Mutational analysis of a minibinder against a Prochlorococcus protein

The target was a predicted phosphoribosyltransferase from Prochlorococcus. Its binding site spanned helices and neighbouring loops, with hydrophobic side chains lying alongside charged and polar ones.

Target sequence: MRLLSWEEFNSCVQKIAYLCRDKDFSGVYGVPRGGLCLAVSISHILRIPFLQDPAPNSLVVDDVYETGLTLDTFREIPDVTAFVWLSKVECGWWNAIEVCAPEEWIVFPWEEPLFAKEEEEFYRLNRN

Starting design, 64 residues: SAYEEMKGQMKVLMTSVDKEMVNTLKEVFREEIERLLSKGEITEEEYEDLMKGLEKFAKEKLSR

Folding the sequences together gives this model.
């Protein structure tokens, strides 16, 4: 299990914003729910609109690419650019800050307290 | 749980955004909360709590 921190999140957002700094995007769309924190932060840093829906010439962000069931539906949008924090497969049409092993169990900082707390409590109650 | 994840994410994001983004983010969360209810991932009590929280955060941000 790999726990990602809010500090690592900030580093990720700064890298995406830096790599995307020279393109005039119409806005940024975050795939709910995992992409929302990224999209809000990137919208602030790049000073581009936060979008309710993906649009032509927009930046689409998500936390992880695994199967592409959602992200790939945006591929036909004209001039769309996709960025994820982690990709569990080699990148195709999307971009990733990091490519990781498919079997790796990732816990994002907005998930950590709830998920880790529930598992830890269950384990402690059943230890005896 | 979907409820705890949504509640946490709403708190972080709705308190962080500026006024220009509030209404758009509110609609994004409203749609996702409705989807969770329709899929049975949250209860009606959890739905009502999330919707009340969403309205409260939006009103507080827009009143400033």
């Amino acid at each position: 299990m790999r726990l990602l921190s809010w500090e690592e999140f900030n580093s990720c957002v700064q890298k995406i914003a830096y790599l995307c700094r020279d393109k005039d995007f119409s806005g940024v769309y975050g795939v709910p729910r995992g992409g929302l924190c990224l999209a809000v932060s990137i919208s602030h840093i790049l000073r581009i609109p936060f979008l309710q829906d993906p649009a032509p010439n927009s930046l689409v962000v998500d936390d992880v690419y695994e199967t592409g069931l959602t992200l790939d539906t945006f591929r036909e949008i004209p001039d769309v650019t996709a960025f994820v924090w982690l990709s569990k497969v080699e990148c195709g049409w999307w971009n990733a800050i990091e490519v990781c092993a498919p079997e790796e169990w990732i816990v994002f900082p907005w998930e950590e307290p709830l998920f880790a707390k529930e598992e830890e409590e269950f384990y402690r109650l059943n230890r005896n | 749980s979907a409820y705890e994840e949504m509640k946490g994410q709403m708190k972080v994001l709705m308190t962080s955004v500026d006024k220009e983004m509030v209404n758009t983010l509110k609609e994004v969360f409203r749609e996702e909360i409705e989807r969770l209810l329709s899929k049975g991932e949250i209860t009606e009590e959890e739905y009502e709590d999330l919707m009340k929280g969403l309205e409260k955060f939006a009103k507080e941000k827009l009143s400033r």

All structures and effects on binding described here were computed predictions, not laboratory measurements.

In the starting model, the binder's first helix engaged target Arg33 through Ala2, Glu5, Met6 and Gln9, while Leu13 rested against target Leu36, Cys37 and Val40. The second helix ran along target Phe50, Gln52 and Leu36. Each variant was made from, and compared with, the best design up to that point, termed the working design.

In this binder, Ala2Glu/Val28Asn/Glu32Asp was predicted to reduce binding sharply. Binder Ala2 had made a backbone hydrogen bond to target Arg33, Glu32 had formed a salt bridge with that arginine, and Val28 had covered target Leu36 and Gln52. A polar residue beside the leucine and a shorter acid may both have been unfavourable, but the variant could not be placed reliably, and it was discarded.

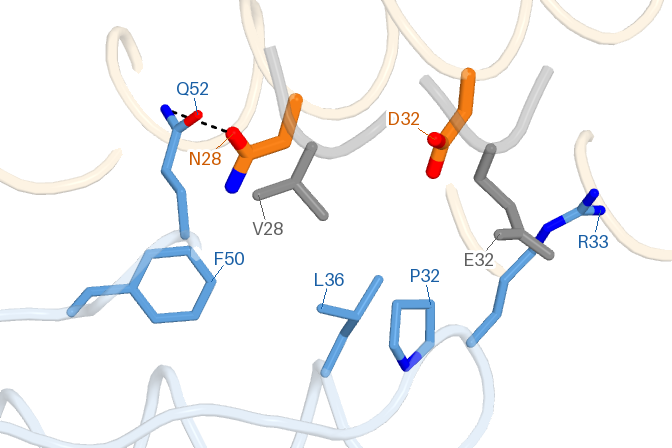
Val28Asn/Glu32Asp near target Arg33, Leu36 and Gln52, with old side chains in gray, new ones in orange and target residues in blue. Here and below, any dashes link polar atoms that lie close in one sampled model; the description keeps to bonds found in a majority of the models.

Binding under Glu4Phe/Val28Met/Glu32Met was predicted to be impaired. Binder Glu4 had lacked a stable contact, whereas methionine at 32 removed the charge that had paired with target Arg33. The binding mode was too uncertain to establish a cause, and the starting design was retained.

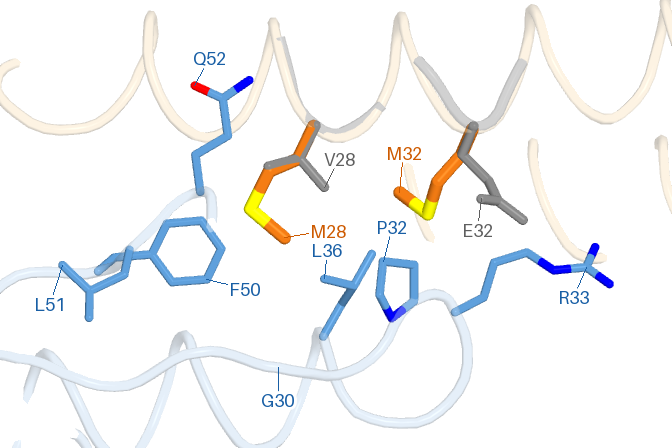
Val28Met/Glu32Met superimposed on the earlier design's pose, near target Arg33, Leu36 and Gln52.

If tested, Leu13Ala/Asp18Met/Met21Asp was expected to come out far ahead of the working design. In the second helix, binder Met21 had leaned on target Val40 and Phe50; Asp21 lay against Pro49 and Phe50 and hydrogen-bonded to the Phe50 backbone. A short carboxylate is well suited to an exposed backbone amide. Met18, in the binder's loop, gained contact with target Arg47, while the smaller Ala13 retained only target Val40. Binder Gln9 newly reached target Cys37 and Trp110, and Val12 reached target Trp6, although Glu32 lost its salt bridge. Less bulk at 13 may have let the first helix settle closer, but no mutation was isolated. All three were carried forward.

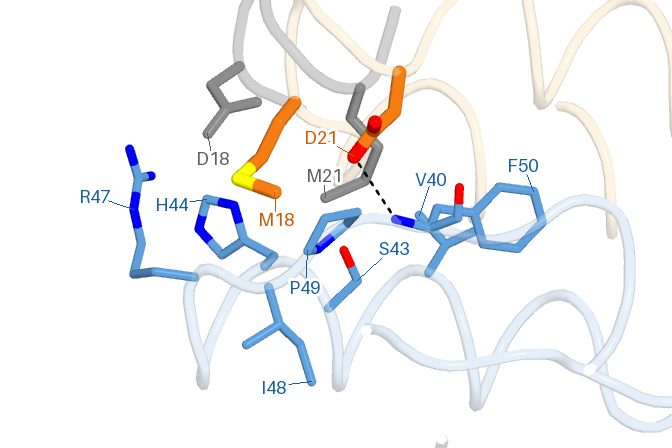
Met21Asp/Asp18Met beside target Arg47, Pro49 and Phe50.

In this binder, Val17Leu/Asp21Asn/Glu27Asn greatly reduced predicted binding and was not kept. Binder position 17 still touched target Val40, and position 27 still only grazed target Gln52. The clearest change was at binder Asn21, which lost target Pro49 and the hydrogen bond to Phe50, suggesting that a neutral amide substituted poorly for the similarly sized carboxylate.

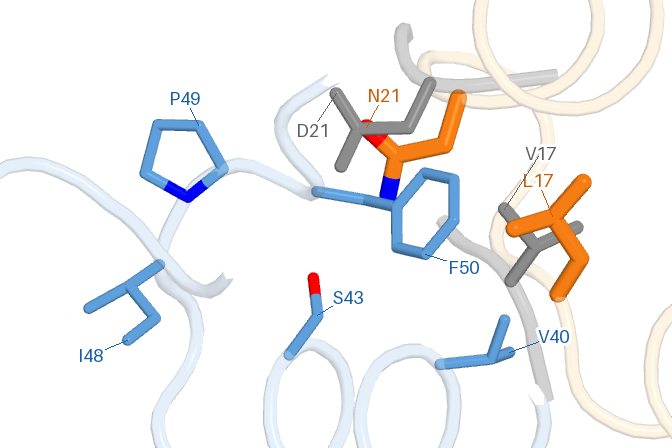
Asp21Asn/Val17Leu beside target Val40, Pro49 and Phe50.

Modelled binding under Gly8Ala/Met18Asp/Thr24Val was roughly preserved. Binder Ala8 gained contact with target Trp110, Asp18 gave up target Arg47 and hydrogen-bonded to His44, and Val24 met target Phe50 and Gln52 as the similarly shaped threonine had. These mutations were either tolerated or mutually offsetting, and the working design was unchanged.

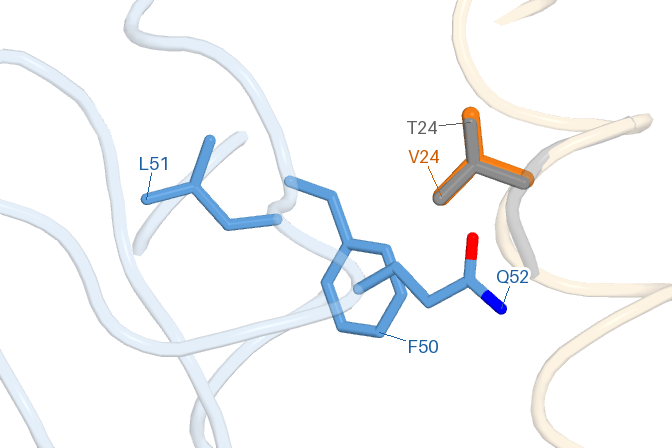
Thr24Val beside target Phe50, Leu51 and Gln52.

If tested, Gly8Val/Gln9Met/Val12Phe was expected to finish ahead of the working design. Binder Val8 rested on target Trp110, where glycine had made no lasting contact. Binder Met9 lost the glutamine's hydrogen bond to the target Arg33 backbone but packed against Arg33, Cys37 and Trp110. Binder Phe12 kept the valine's contacts with target Trp6 and Cys37 and extended to Phe9. Together, the first-helix mutations probably buried more of this aromatic patch, and the variant became the working design.

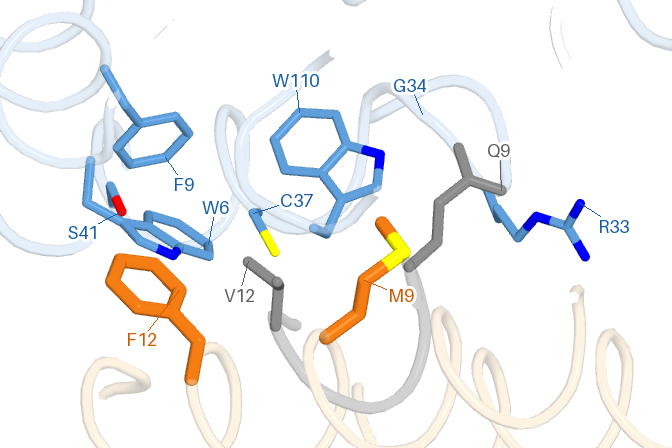
Gln9Met/Val12Phe among target Trp6, Phe9, Arg33, Cys37 and Trp110.

In this binder, Phe29Ile/Glu31Asn/Arg35Glu did not appreciably alter predicted binding. Binder Ile29 scarcely reached target Leu36, Asn31 lost the hydrogen bond to target Gln52, and Glu35 dropped a marginal contact with target Pro32. Binder Met9 and Ala13 picked up target Leu36, perhaps in compensation. The variant was not adopted.

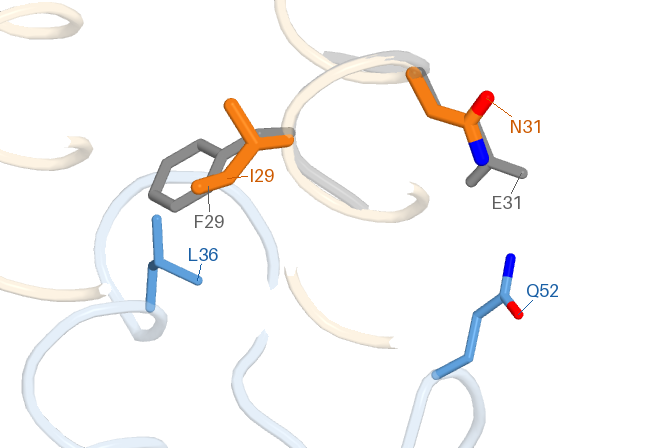
Phe29Ile/Glu31Asn near target Leu36 and Gln52, with the old binder superimposed on the new pose.

Computed binding under Ser16Arg/Asp21Glu/Glu31Lys was impaired. Binder Arg16 made a backbone hydrogen bond to target His44, and Glu21 kept the bond to target Phe50 while adding another to Ser43. However, binder Lys31 lost the bond to target Gln52, Met18 left target Arg47, and Arg35 approached the like-charged target Arg33. These costs may have outweighed the new bonds, and the variant was dropped.

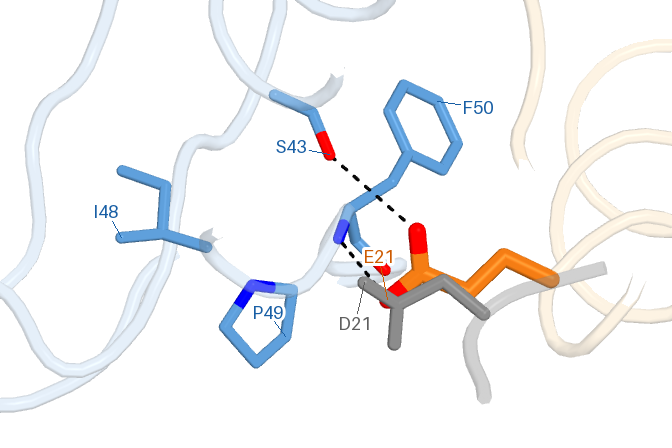
Asp21Glu beside target Ser43, Pro49 and Phe50.

If tested, Phe12Ile/Ala13Phe/Asp21Arg was expected to fall far behind the working design. It removed the binder's ring from beside target Trp6 and Phe9, added bulk where alanine had met target Val40, and reversed the charge facing the target Phe50 backbone. Any of these could have contributed, but no dependable model of the complex emerged, and none was kept.

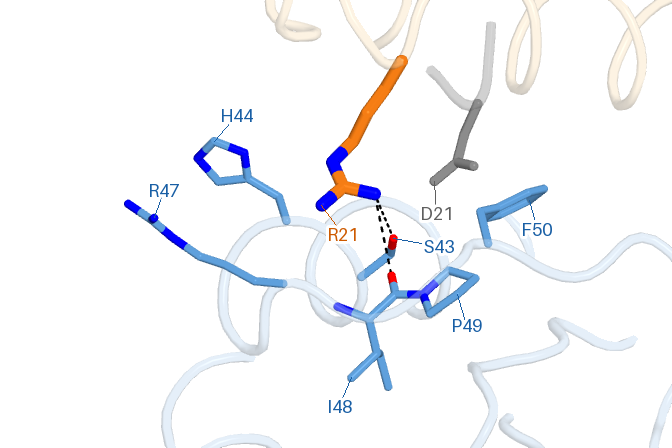
Asp21Arg with target Arg47, Pro49 and Phe50.

In this binder, Val8Ala/Asp21His/Thr24Val lowered predicted binding and was set aside. Binder Ala8 and Val24 kept their target partners, and both had appeared in an earlier neutral variant. The likelier cause was binder His21, which touched target Pro49 and Phe50 without the backbone hydrogen bond, although the smaller side chain at 8 may also have mattered.

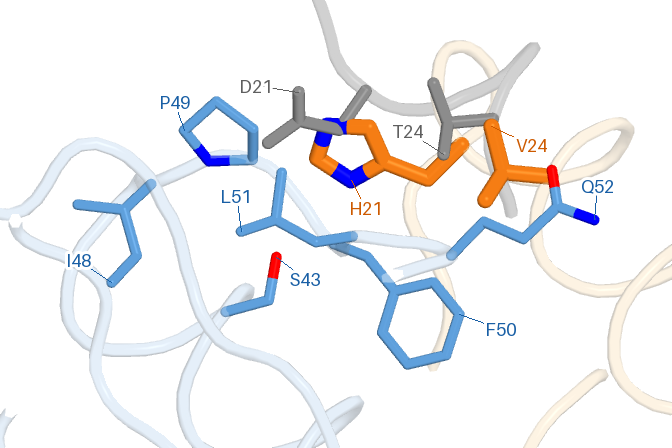
Asp21His/Thr24Val beside target Pro49, Phe50 and Gln52.

Binding under Ser1Gly/Met9Tyr/Phe12Ile was predicted to be severely impaired. Binder position 1 stayed off the interface, and Tyr9 added a hydrogen bond to target Trp110. Binder Ile12 reached target Glu120 and Arg124 but lost Phe9, while Glu5 lost its salt bridge to target Arg33. The rigid tyrosine and branched isoleucine may have seated the first helix less well despite the added contacts. The working design stood.

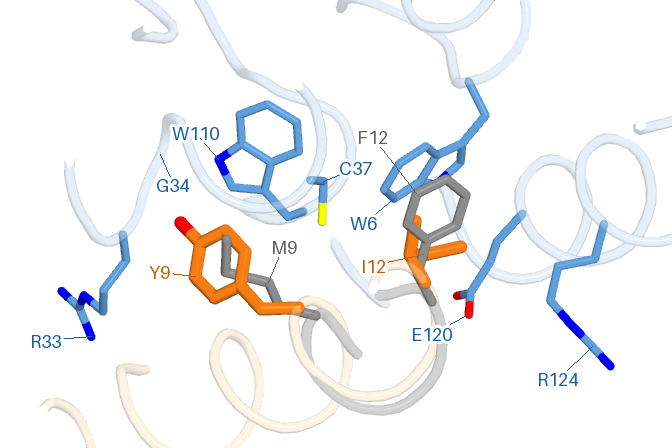
Met9Tyr/Phe12Ile near target Trp6, Cys37, Trp110, Glu120 and Arg124, with the old binder superimposed on the new pose.

If tested, Met9Val/Val28Asn/Glu41Phe was expected to trail the working design. The shorter binder Val9 lost target Arg33, the polar Asn28 lost target Leu36, and Phe41 found no consistent partner. Binder Glu32 regained its salt bridge to target Arg33, but Asp21 lost its bond to target Phe50, suggesting that the disturbance spread across the interface. The mutations were not retained.

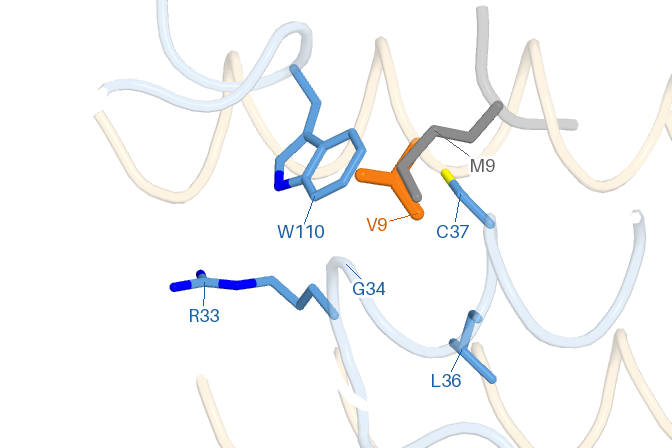
Met9Val beside target Arg33, Cys37 and Trp110.

In this binder, Glu5Ile/Ser16Leu/Val17Met strongly reduced computed binding and was discarded. Binder Ile5 removed an acid from beside target Glu111 and touched Trp110, but forfeited the salt bridge to Arg33. Binder Leu16 lay more fully against target Val40 and Ser41, while Met17 and Leu25 loosened or lost their hold on Val40. The added hydrophobic contacts apparently did not repay these losses.

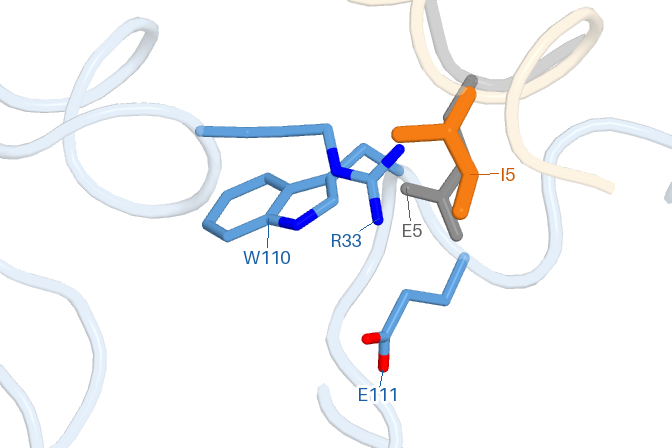
Glu5Ile near target Arg33, Trp110 and Glu111, with the old binder superimposed on the new pose.

Predicted binding under Met9Ala/Glu31Asn/Leu36Phe was weakened. Binder Ala9 lost target Arg33 and only brushed Cys37 and Trp110, and Asn31 no longer hydrogen-bonded to target Gln52, although binder Phe36 settled against target Arg33. Since Glu31Asn had occurred in a neutral variant, the space vacated by methionine was a plausible cause. The working design was kept.

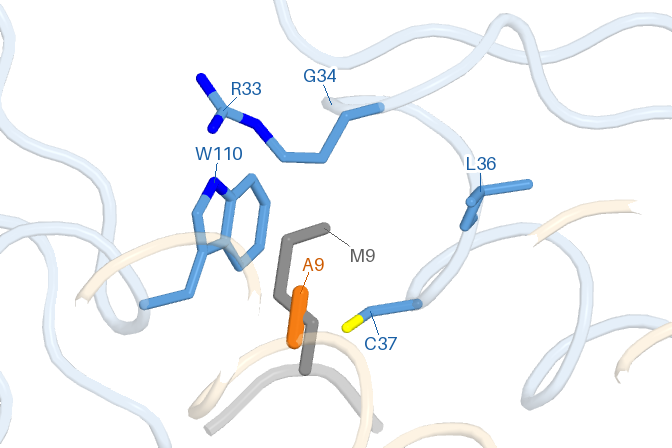
Met9Ala beside target Arg33, Cys37 and Trp110.

If tested, Asp21Glu/Thr24Val/Glu31Lys was expected to come out behind the working design, which it did not replace. Binder Glu21 again bonded to target Ser43 and Phe50, while Val24 lost target Gln52 and Lys31 hardly reached it. As before, binder Met18 left target Arg47 and Arg35 neared target Arg33. The recurrence implicated Asp21Glu/Glu31Lys without distinguishing between the two.

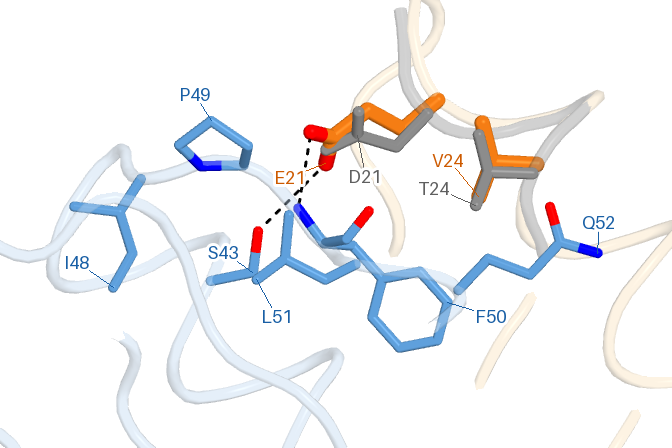
Asp21Glu/Thr24Val beside target Ser43, Phe50 and Gln52.

In this binder, Asp21Leu/Phe29Tyr/Leu36His was predicted to reduce binding greatly. A leucine side chain could not reproduce the hydrogen bond to target Phe50, and the other mutations added polarity where the binder had met target Leu36 and skimmed Arg33. The variant's position on the target was unresolved, leaving these explanations tentative.

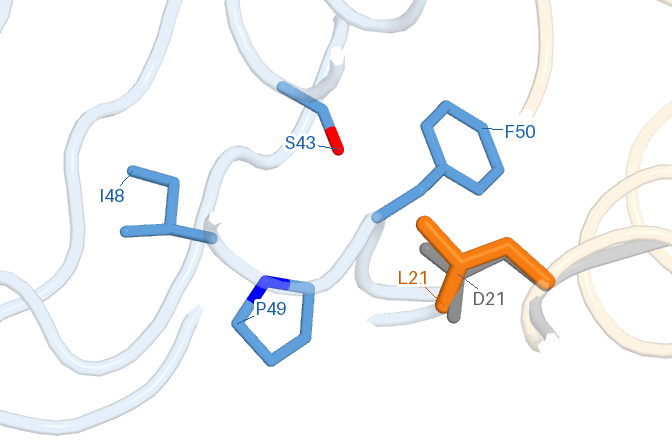
Asp21Leu superimposed on the earlier design's pose, near target Pro49 and Phe50.

The best design overall combined Leu13Ala/Asp18Met/Met21Asp with Gly8Val/Gln9Met/Val12Phe. It had a confidently modelled interface and was predicted to bind far better than the starting design.

Final sequence: SAYEEMKVMMKFAMTSVMKEDVNTLKEVFREEIERLLSKGEITEEEYEDLMKGLEKFAKEKLSR

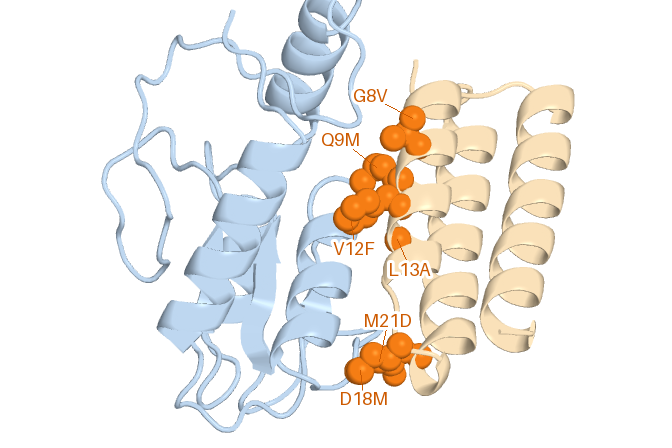
The final complex, with the target in pale blue, the binder in pale orange and side chains that differ from the start as orange spheres.

Although mutations were only assessed in groups, the predictions favoured a hydrophobic first-helix face, with binder Val8, a long, flexible Met9 and an aromatic Phe12 covering target Trp6, Phe9, Cys37 and Trp110, and a small Ala13 against target Val40. They also favoured a short acid, binder Asp21, at the target Phe50 backbone, and binder Glu5 paired with target Arg33. Nonpolar binder residues at 17, 25, 28 and 29 completed the packing over target Leu36, Val40 and Phe50, while positions 18, 24 and 29 appeared to allow some variation. The predictions disfavoured variants that replaced binder Asp21 or Glu5, shortened Met9 or made it tyrosine, or introduced isoleucine at 12, phenylalanine at 13, asparagine at 28 or lysine at 31.